Designing a nanobody against a DUF86 domain-containing protein

The surface this nanobody covers, on a DUF86 domain-containing protein from Sulfolobaceae, is mostly helical, with acidic, basic and nonpolar side chains exposed. Every structure here is computed, and every verdict on binding is a prediction from a modeled interface, not a measurement.

Target sequence: MSTRFWLLYKNIEKGTKVSLDEFSENKELNYEVRNSSLSLYRDVITEASRIVNESEDSKIIWELLRRNIISVSLAQELIDISKIIANIFSIDDAVIYSMLVRIMEDLEELYFSIQKYLSSNA

Starting nanobody: QVQLQESGGGLVQAGGSLRLSCTTSGRTGDIYQLSWFRQAPGEEREFVGAIMIKRDRTYYADSVKGRFTISRDNAKNTFYLQMNSLKTEDTAVYYCAAEVTDTGSSSLTGTEYWGQGTQVTVSS

This is the structural model for those sequences.
Amino acid sequence: MSTRFWLLYKNIEKGTKVSLDEFSENKELNYEVRNSSLSLYRDVITEASRIVNESEDSKIIWELLRRNIISVSLAQELIDISKIIANIFSIDDAVIYSMLVRIMEDLEELYFSIQKYLSSNA
Amino acid sequence: QVQLQESGGGLVQAGGSLRLSCTTSGRTGDIYQLSWFRQAPGEEREFVGAIMIKRDRTYYADSVKGRFTISRDNAKNTFYLQMNSLKTEDTAVYYCAAEVTDTGSSSLTGTEYWGQGTQVTVSS
Repeated sequence: MSTRFWLLYKNIEKGTKVSLDEFSENKELNYEVRNSSLSLYRDVITEASRIVNESEDSKIIWELLRRNIISVSLAQELIDISKIIANIFSIDDAVIYSMLVRIMEDLEELYFSIQKYLSSNA
Repeated sequence: QVQLQESGGGLVQAGGSLRLSCTTSGRTGDIYQLSWFRQAPGEEREFVGAIMIKRDRTYYADSVKGRFTISRDNAKNTFYLQMNSLKTEDTAVYYCAAEVTDTGSSSLTGTEYWGQGTQVTVSS
């Protein structure tokens, strides 16, 4: 989890280190960023799924909140992220580009919230 | 339909501070994200930071984190970019952009509207 998490995170981060026009024009980078966003989200939400024993994204997120594993603010963000991910290959370049830092930070916060929960409940 | 107008740009010495404003009009209730971008001379637009309207969460590019702060005044339909500890590399035209949903159920695949930009020049 941790090594793969940071690999995917760094792939998304590549999109933040170029201009919007470069992100739009470099098709390989564009695909890598979108695919890594999907993969990172899927990995972290799958881990959460196993902890809370739910399978639907919204139910997983609400159960994380109900158990105080994540804040209301992060839960609200993860609902938005789930919708972004559902459209990850069709969302306009400018729209996804403006969201990359948001995606990275929200998924990082979820990742560490899960790690904190696991270390406290060992 | 959303219209955006930046203001507050100007000349400032390195180490100084400047506050930009982004005044929004039209169907402003449909805005779900307000972002700041900048374009330095000879470069293309890059992300600076964003605020999520419903929950006041903010996000920043690494290059400005800790120096820039985004805020809003809902009564004035205005968003602010407070820029502190300015560096010469912060010299750019600054744009605000609003992401807006025009559909009831499609929330995050909507349209992005742009302002005309305001020049910030940081002298050494």

Numbering runs sequentially along each chain rather than following an antibody scheme. At the start, the binder's CDR2 loop lies over target E77, D80, D106 and E109. CDR1 meets target S98, M99 and R102, CDR3 reaches target I84, N87 and V95, and the framework rests against target L20 and Y97. Each candidate is built from and compared with the current lead, initially the starting nanobody.

1. Problem: What follows from T to K at position 111, in CDR3? Solution: The candidate is more likely to bind, by the model, and becomes the current lead. Neither side chain holds a steady target contact, so nothing local explains the gain. Elsewhere, binder Y32 leaves target M99 to hydrogen bond with target D80 and R102, while binder Q33 loses its bond to that arginine.

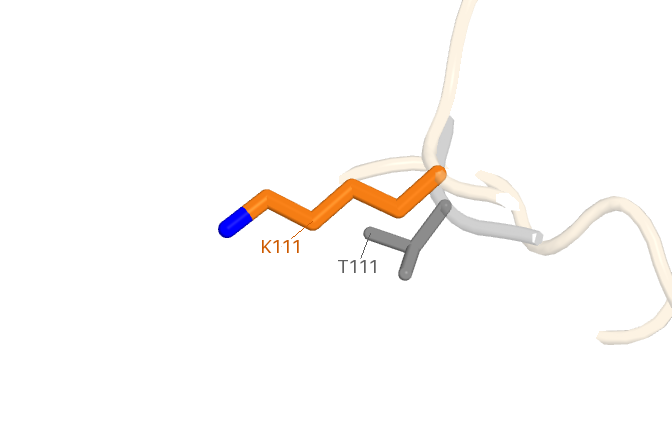
T to K at position 111, with the old side chain gray, the new one orange, and no target residue (blue in other close-ups) near enough to draw. The close-ups each come from a single predicted structure, whose polar contacts are dashed; a bond that most other predictions lack is treated as absent in the text.

2. Problem: How does T to L at position 109, in CDR3, fare? Solution: By the model, binding is far less likely, and the current lead stays. The threonine rests against target I91, whereas leucine lies against target K83. A larger, wholly nonpolar side chain may fit poorly here, ending up beside a charged residue.

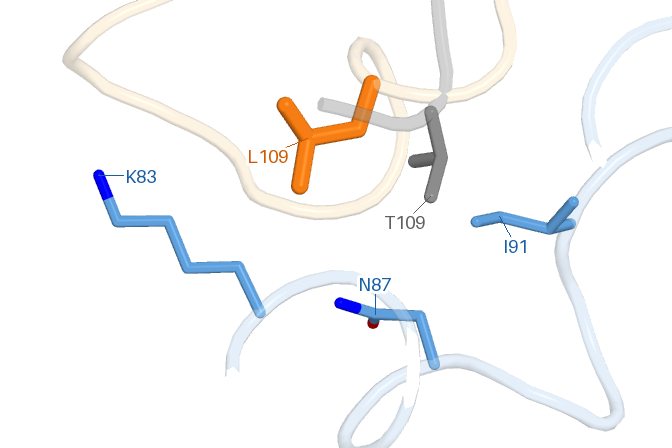
T to L at position 109, with target K83, N87 and I91.

3. Problem: What does Y to V at position 32, in CDR1, do? Solution: It makes binding far less likely, by the model, and is dropped. The tyrosine packs against and hydrogen bonds with target D80 and R102, while valine makes no lasting contact. In this lead, the ring's reach and its hydroxyl appear to supply contacts that nothing replaces.

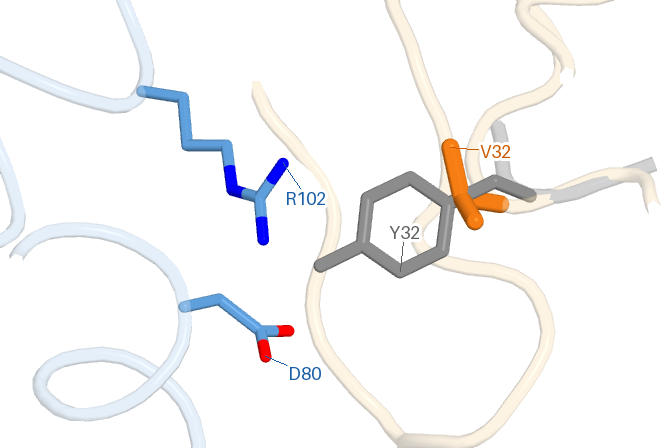
Y to V at position 32, with target D80 and R102.

4. Problem: What happens with R to H at position 57 and Y to M at position 59, both in CDR2? Solution: The model rates this candidate far less likely to bind, so neither is kept. Binder R57 forms salt bridges with target D106 and E109, and binder Y59 hydrogen bonds with target E77 and D106. The candidate has no reliable pose. Lost pairing with these acids is a plausible cause, but the pair does not separate the two substitutions.

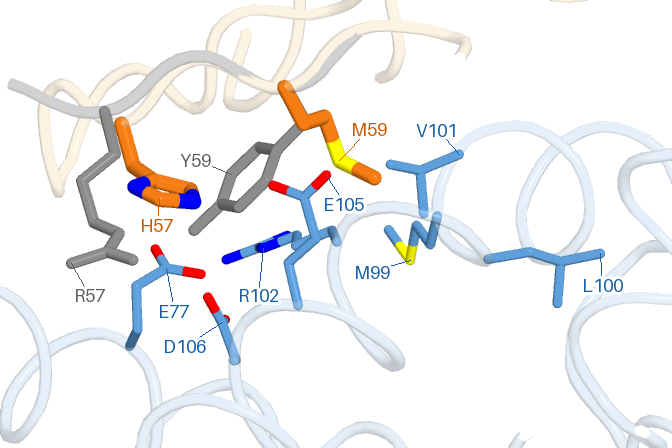
R to H at position 57 and Y to M at position 59, overlaid on the earlier pose, with target E77, V101, R102, E105 and D106.

5. Problem: What is the effect of R to N at position 55, in CDR2? Solution: Binding becomes much less likely in the model, and arginine stays. It forms salt bridges with target E77 and D80 and a hydrogen bond to the backbone of target Q76. The candidate cannot be placed with confidence, but short, neutral asparagine presumably lacks the reach and charge these acids favor.

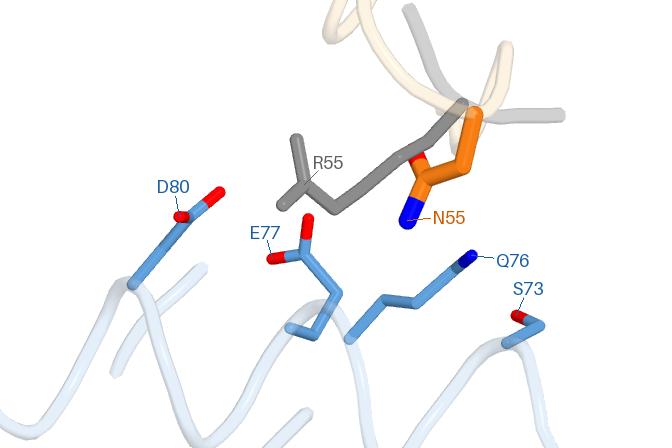
R to N at position 55, overlaid on the earlier pose, with target Q76, E77 and D80.

6. Problem: What about R to H at position 57 alone? Solution: This candidate is far less likely to bind, by the model, and is set aside. Histidine keeps the hydrogen bond to target S73 but loses the salt bridges to target D106 and E109, and binder Y32 loses its bonds to target D80 and R102. Shorter and mostly uncharged, histidine seems a poor partner for the acids, even with binder Y59 intact.

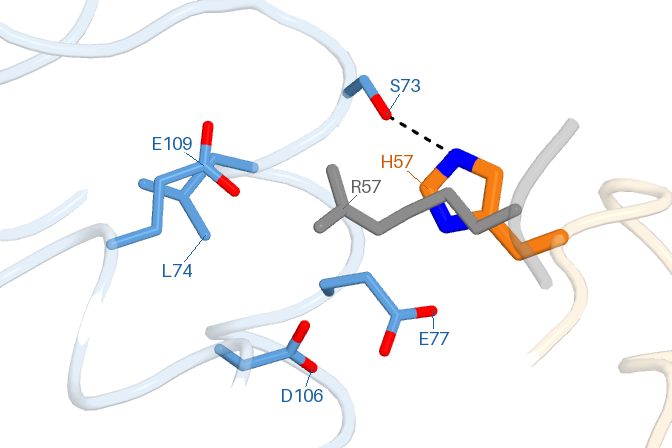
R to H at position 57, with target S73, E77, D106 and E109.

7. Problem: How do I to W at position 53, in CDR2, and L to Y at position 108, in CDR3, fare together? Solution: The model finds binding more likely, and both enter the current lead. Position 53 has no steady target contact before or after. At 108, leucine touches target D80, while tyrosine spreads across target I84, N87 and I91. That broader packing may help, although an indirect effect of the tryptophan cannot be excluded. Binder Y32 meanwhile trades its hydrogen bonds for packing against target M99.

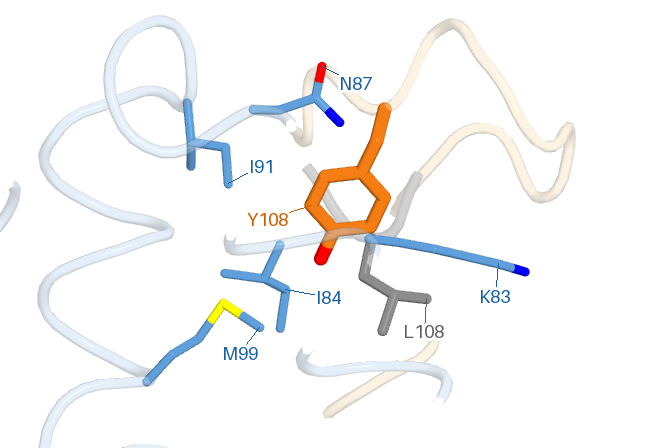
L to Y at position 108, with the old binder overlaid on the new pose, near target I84, N87 and I91.

8. Problem: What comes of M to R at position 52, in CDR2, with Y to I at position 108? Solution: The pair is far less likely to bind, by the model, and is discarded. Methionine lies against target E77 and R102; arginine forms salt bridges with target E77 and D80 but brings its positive charge near target R102. Isoleucine gives up the tyrosine's packing for contact with target K83 and a backbone hydrogen bond with target N87. Either substitution could be responsible.

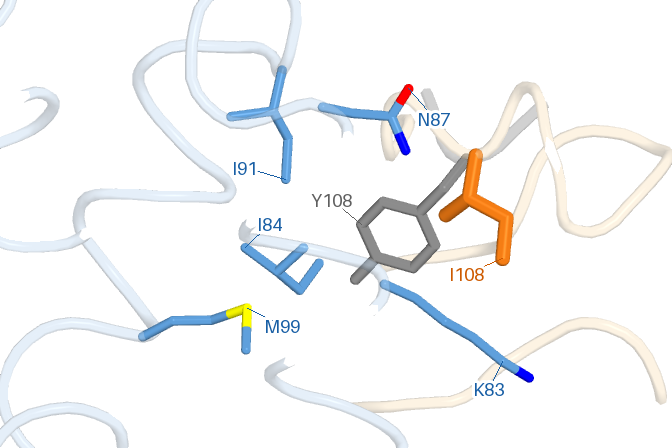
Y to I at position 108, with target K83, I84, N87 and I91.

9. Problem: What results from Y to V at position 32 plus G to Y at position 110, in CDR3? Solution: Binding is about as likely as before, by the model, and the current lead stands. Valine loses the contact with target M99, while the new tyrosine covers target I91, V95 and M99, where glycine hardly reached the surface. The effects may cancel, or binder Y32 may matter less in a lead where it lacks its hydrogen bonds.

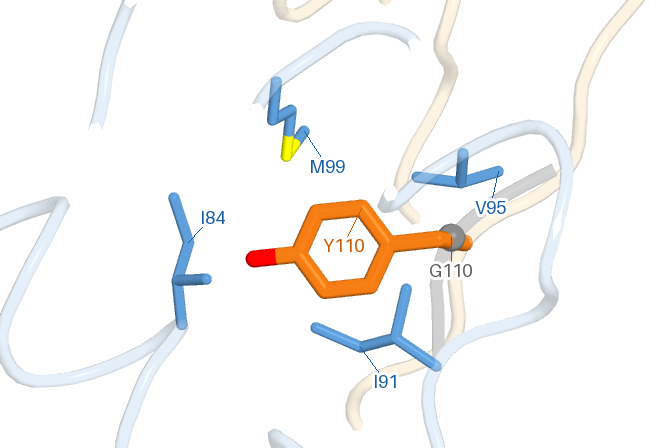
G to Y at position 110, with target I91, V95 and M99.

10. Problem: What does M to R at position 52 do by itself? Solution: It leaves the nanobody much less likely to bind, by the model, so methionine remains. Arginine again gains salt bridges to target E77 and D80 and again sits close to target R102. Repulsion there, or competition with binder R55 for the same acids, may outweigh the new pairs.

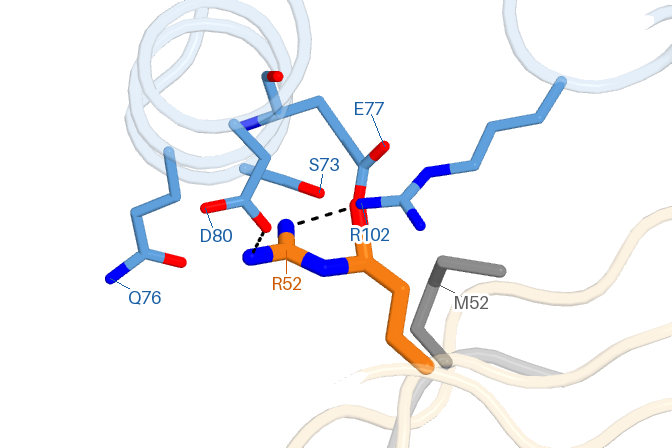
M to R at position 52, with target E77, D80 and R102.

11. Problem: How does E to F at position 99, in CDR3, compare? Solution: The modeled likelihood of binding is essentially unchanged, and the current lead is retained. Both side chains lie against target V95 and S98, but only glutamate hydrogen bonds to the serine. That bond looks dispensable, perhaps because binder Q33 gains one to the same residue.

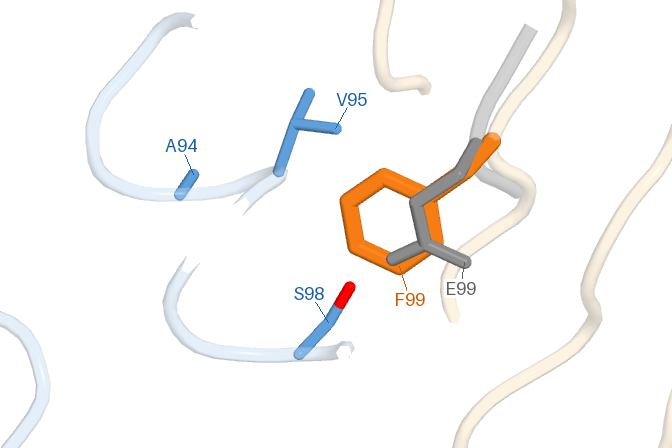
E to F at position 99, with target A94, V95 and S98.

12. Problem: What follows from R to G at position 55? Solution: By the model, the candidate is far less likely to bind, and it is not kept. Glycine has no side chain to pair with target E77 and D80 or to rest against target Q76. The whole pose shifts, and binder Y108 loses target I91, suggesting that the arginine helps hold the nanobody in position.

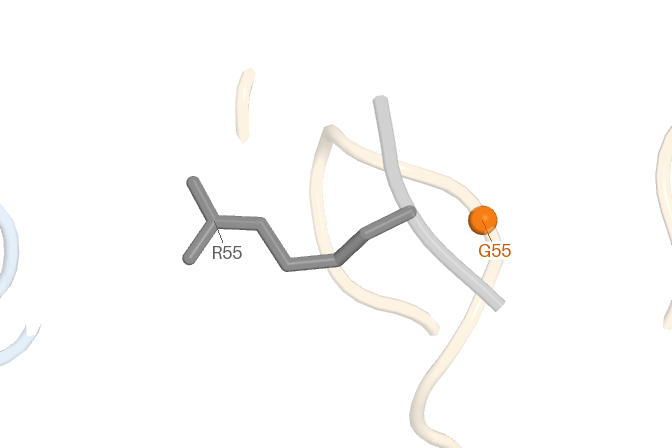
R to G at position 55, with the old binder overlaid on the new pose and no target residue near enough to draw.

13. Problem: What happens with R to W at position 55 and S to Y at position 106, in CDR3? Solution: Binding is far less likely, by the model, and the current lead holds. The serine only grazes target N87, and no dependable pose shows where either ring goes. Tryptophan cannot replace the salt bridges to target E77 and D80, which fits the other results at 55, though the tyrosine may also contribute.

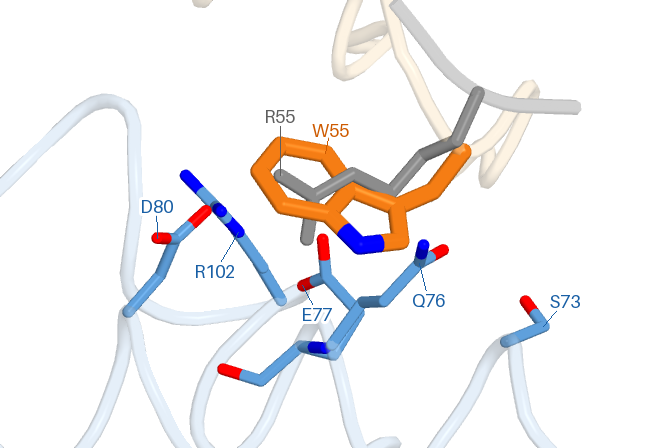
R to W at position 55, overlaid on the earlier pose, with target Q76, E77, D80 and R102.

14. Problem: How do Y to I at position 32 and M to Y at position 52 fare? Solution: The model judges the candidate less likely to bind, and neither carries forward. Isoleucine keeps contact with target M99 and adds a backbone hydrogen bond with target R102. The new tyrosine retains methionine's packing partners and hydrogen bonds to target D80, but binder R55 loses its salt bridges. That exchange may be the cost, though neither substitution is isolated.

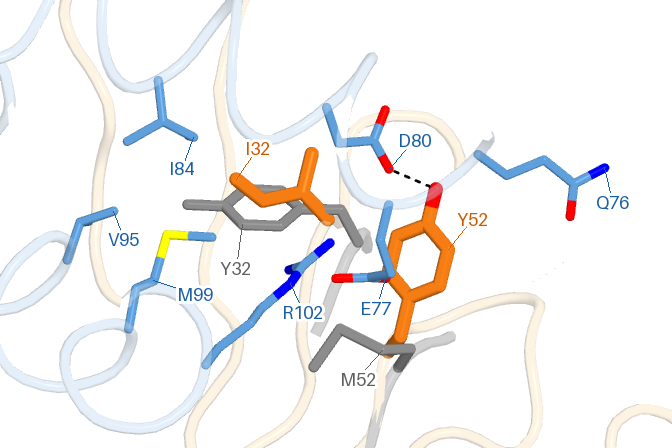
Y to I at position 32 and M to Y at position 52, with target E77, D80, M99 and R102.

15. Problem: What is the effect of K to Y at position 111? Solution: The candidate is much less likely to bind, by the model, so lysine stays. Lysine only brushes target V95, and the candidate's pose is uncertain, so contacts do not explain the loss. An effect on loop shape or overall charge is possible.

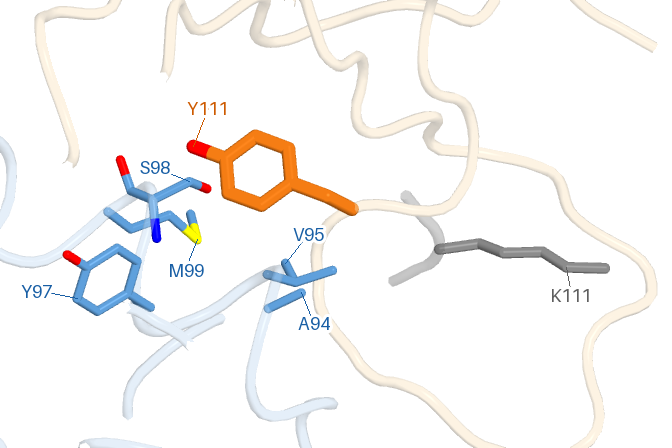
K to Y at position 111, overlaid on the earlier pose, with target A94, V95 and S98.

16. Problem: What comes of Q to W at position 33, in CDR1, with R to Y at position 57? Solution: In the model, binding is far less likely, and both are dropped. The glutamine hydrogen bonds to target R102 and the backbone of target S98, while the arginine pairs with target D106 and E109. No trustworthy pose emerges for the candidate. Losing the charge at 57 probably hurts, and bulk at 33 may add to it.

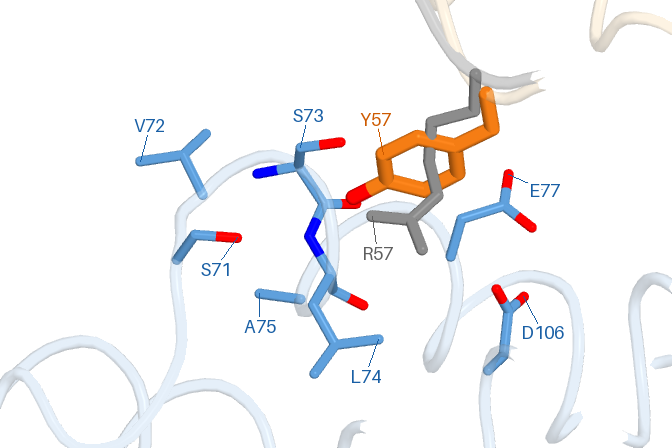
R to Y at position 57, overlaid on the earlier pose, with target S73, L74, E77 and D106.

17. Problem: What does E to V at position 99 do? Solution: It makes the nanobody more likely to bind, by the model, and joins the current lead. Valine keeps the packing against target V95 and gives up target S98, while binder Y32 regains hydrogen bonds to target D80 and R102. Since phenylalanine also removes the charge without a gain, valine's compact shape may be what suits this spot.

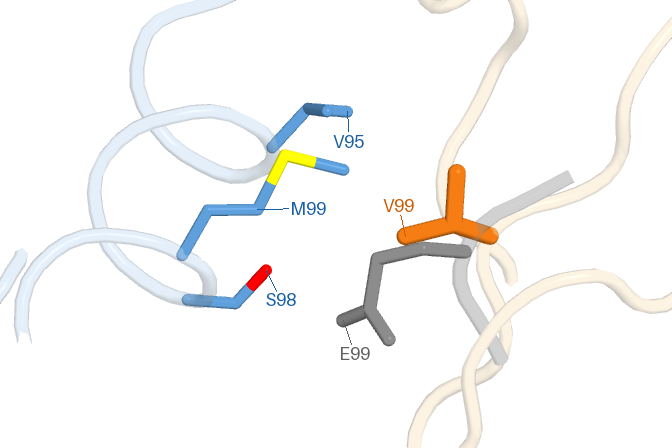
E to V at position 99, with target V95, S98 and M99.

The best design is candidate 17, which carries W53, V99, Y108 and K111. By the model, it is far more likely to bind than the starting nanobody.

Final sequence: QVQLQESGGGLVQAGGSLRLSCTTSGRTGDIYQLSWFRQAPGEEREFVGAIMWKRDRTYYADSVKGRFTISRDNAKNTFYLQMNSLKTEDTAVYYCAAVVTDTGSSSYTGKEYWGQGTQVTVSS

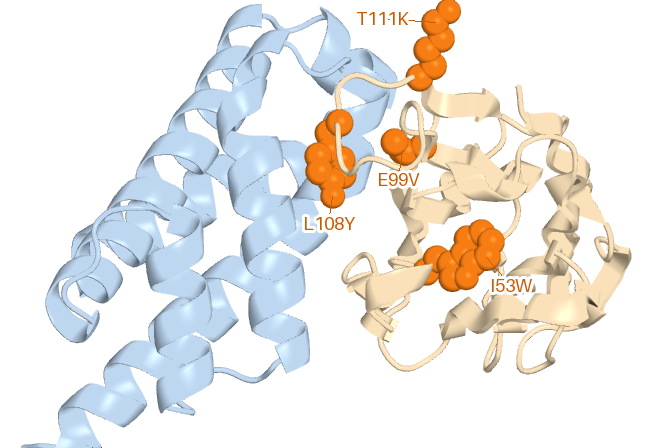
The whole final complex, with the target pale blue, the binder pale orange and the side chains that differ from the start as orange spheres.

The predictions favor, above all, long positive side chains facing the target's acids: binder R55 at target D80 and E77, and binder R57 at target D106 and E109. Beside them, binder Y59 hydrogen bonds to the same patch, though it is never changed alone. Position 52, next to target R102, does best with neutral, flexible methionine among the residues tried.

Around that center, the predictions favor tyrosine at binder position 32, where it can reach target D80 and R102, compact valine at 99, threonine over leucine at 109, and lysine at 111 for reasons the contacts leave open. Binder Y108 packs broadly around target I84 and I91, but its predicted benefit is seen only together with W53. Framework residues F37, F47 and W114 cover target Y97, S98, V101 and L20, and their importance is untested.

The predictions argue against replacing either CDR2 arginine, adding another at position 52, or putting tyrosine at 111. A new salt bridge or hydrogen bond appears to be a poor bargain on this surface when it brings like charges together or displaces an existing pair.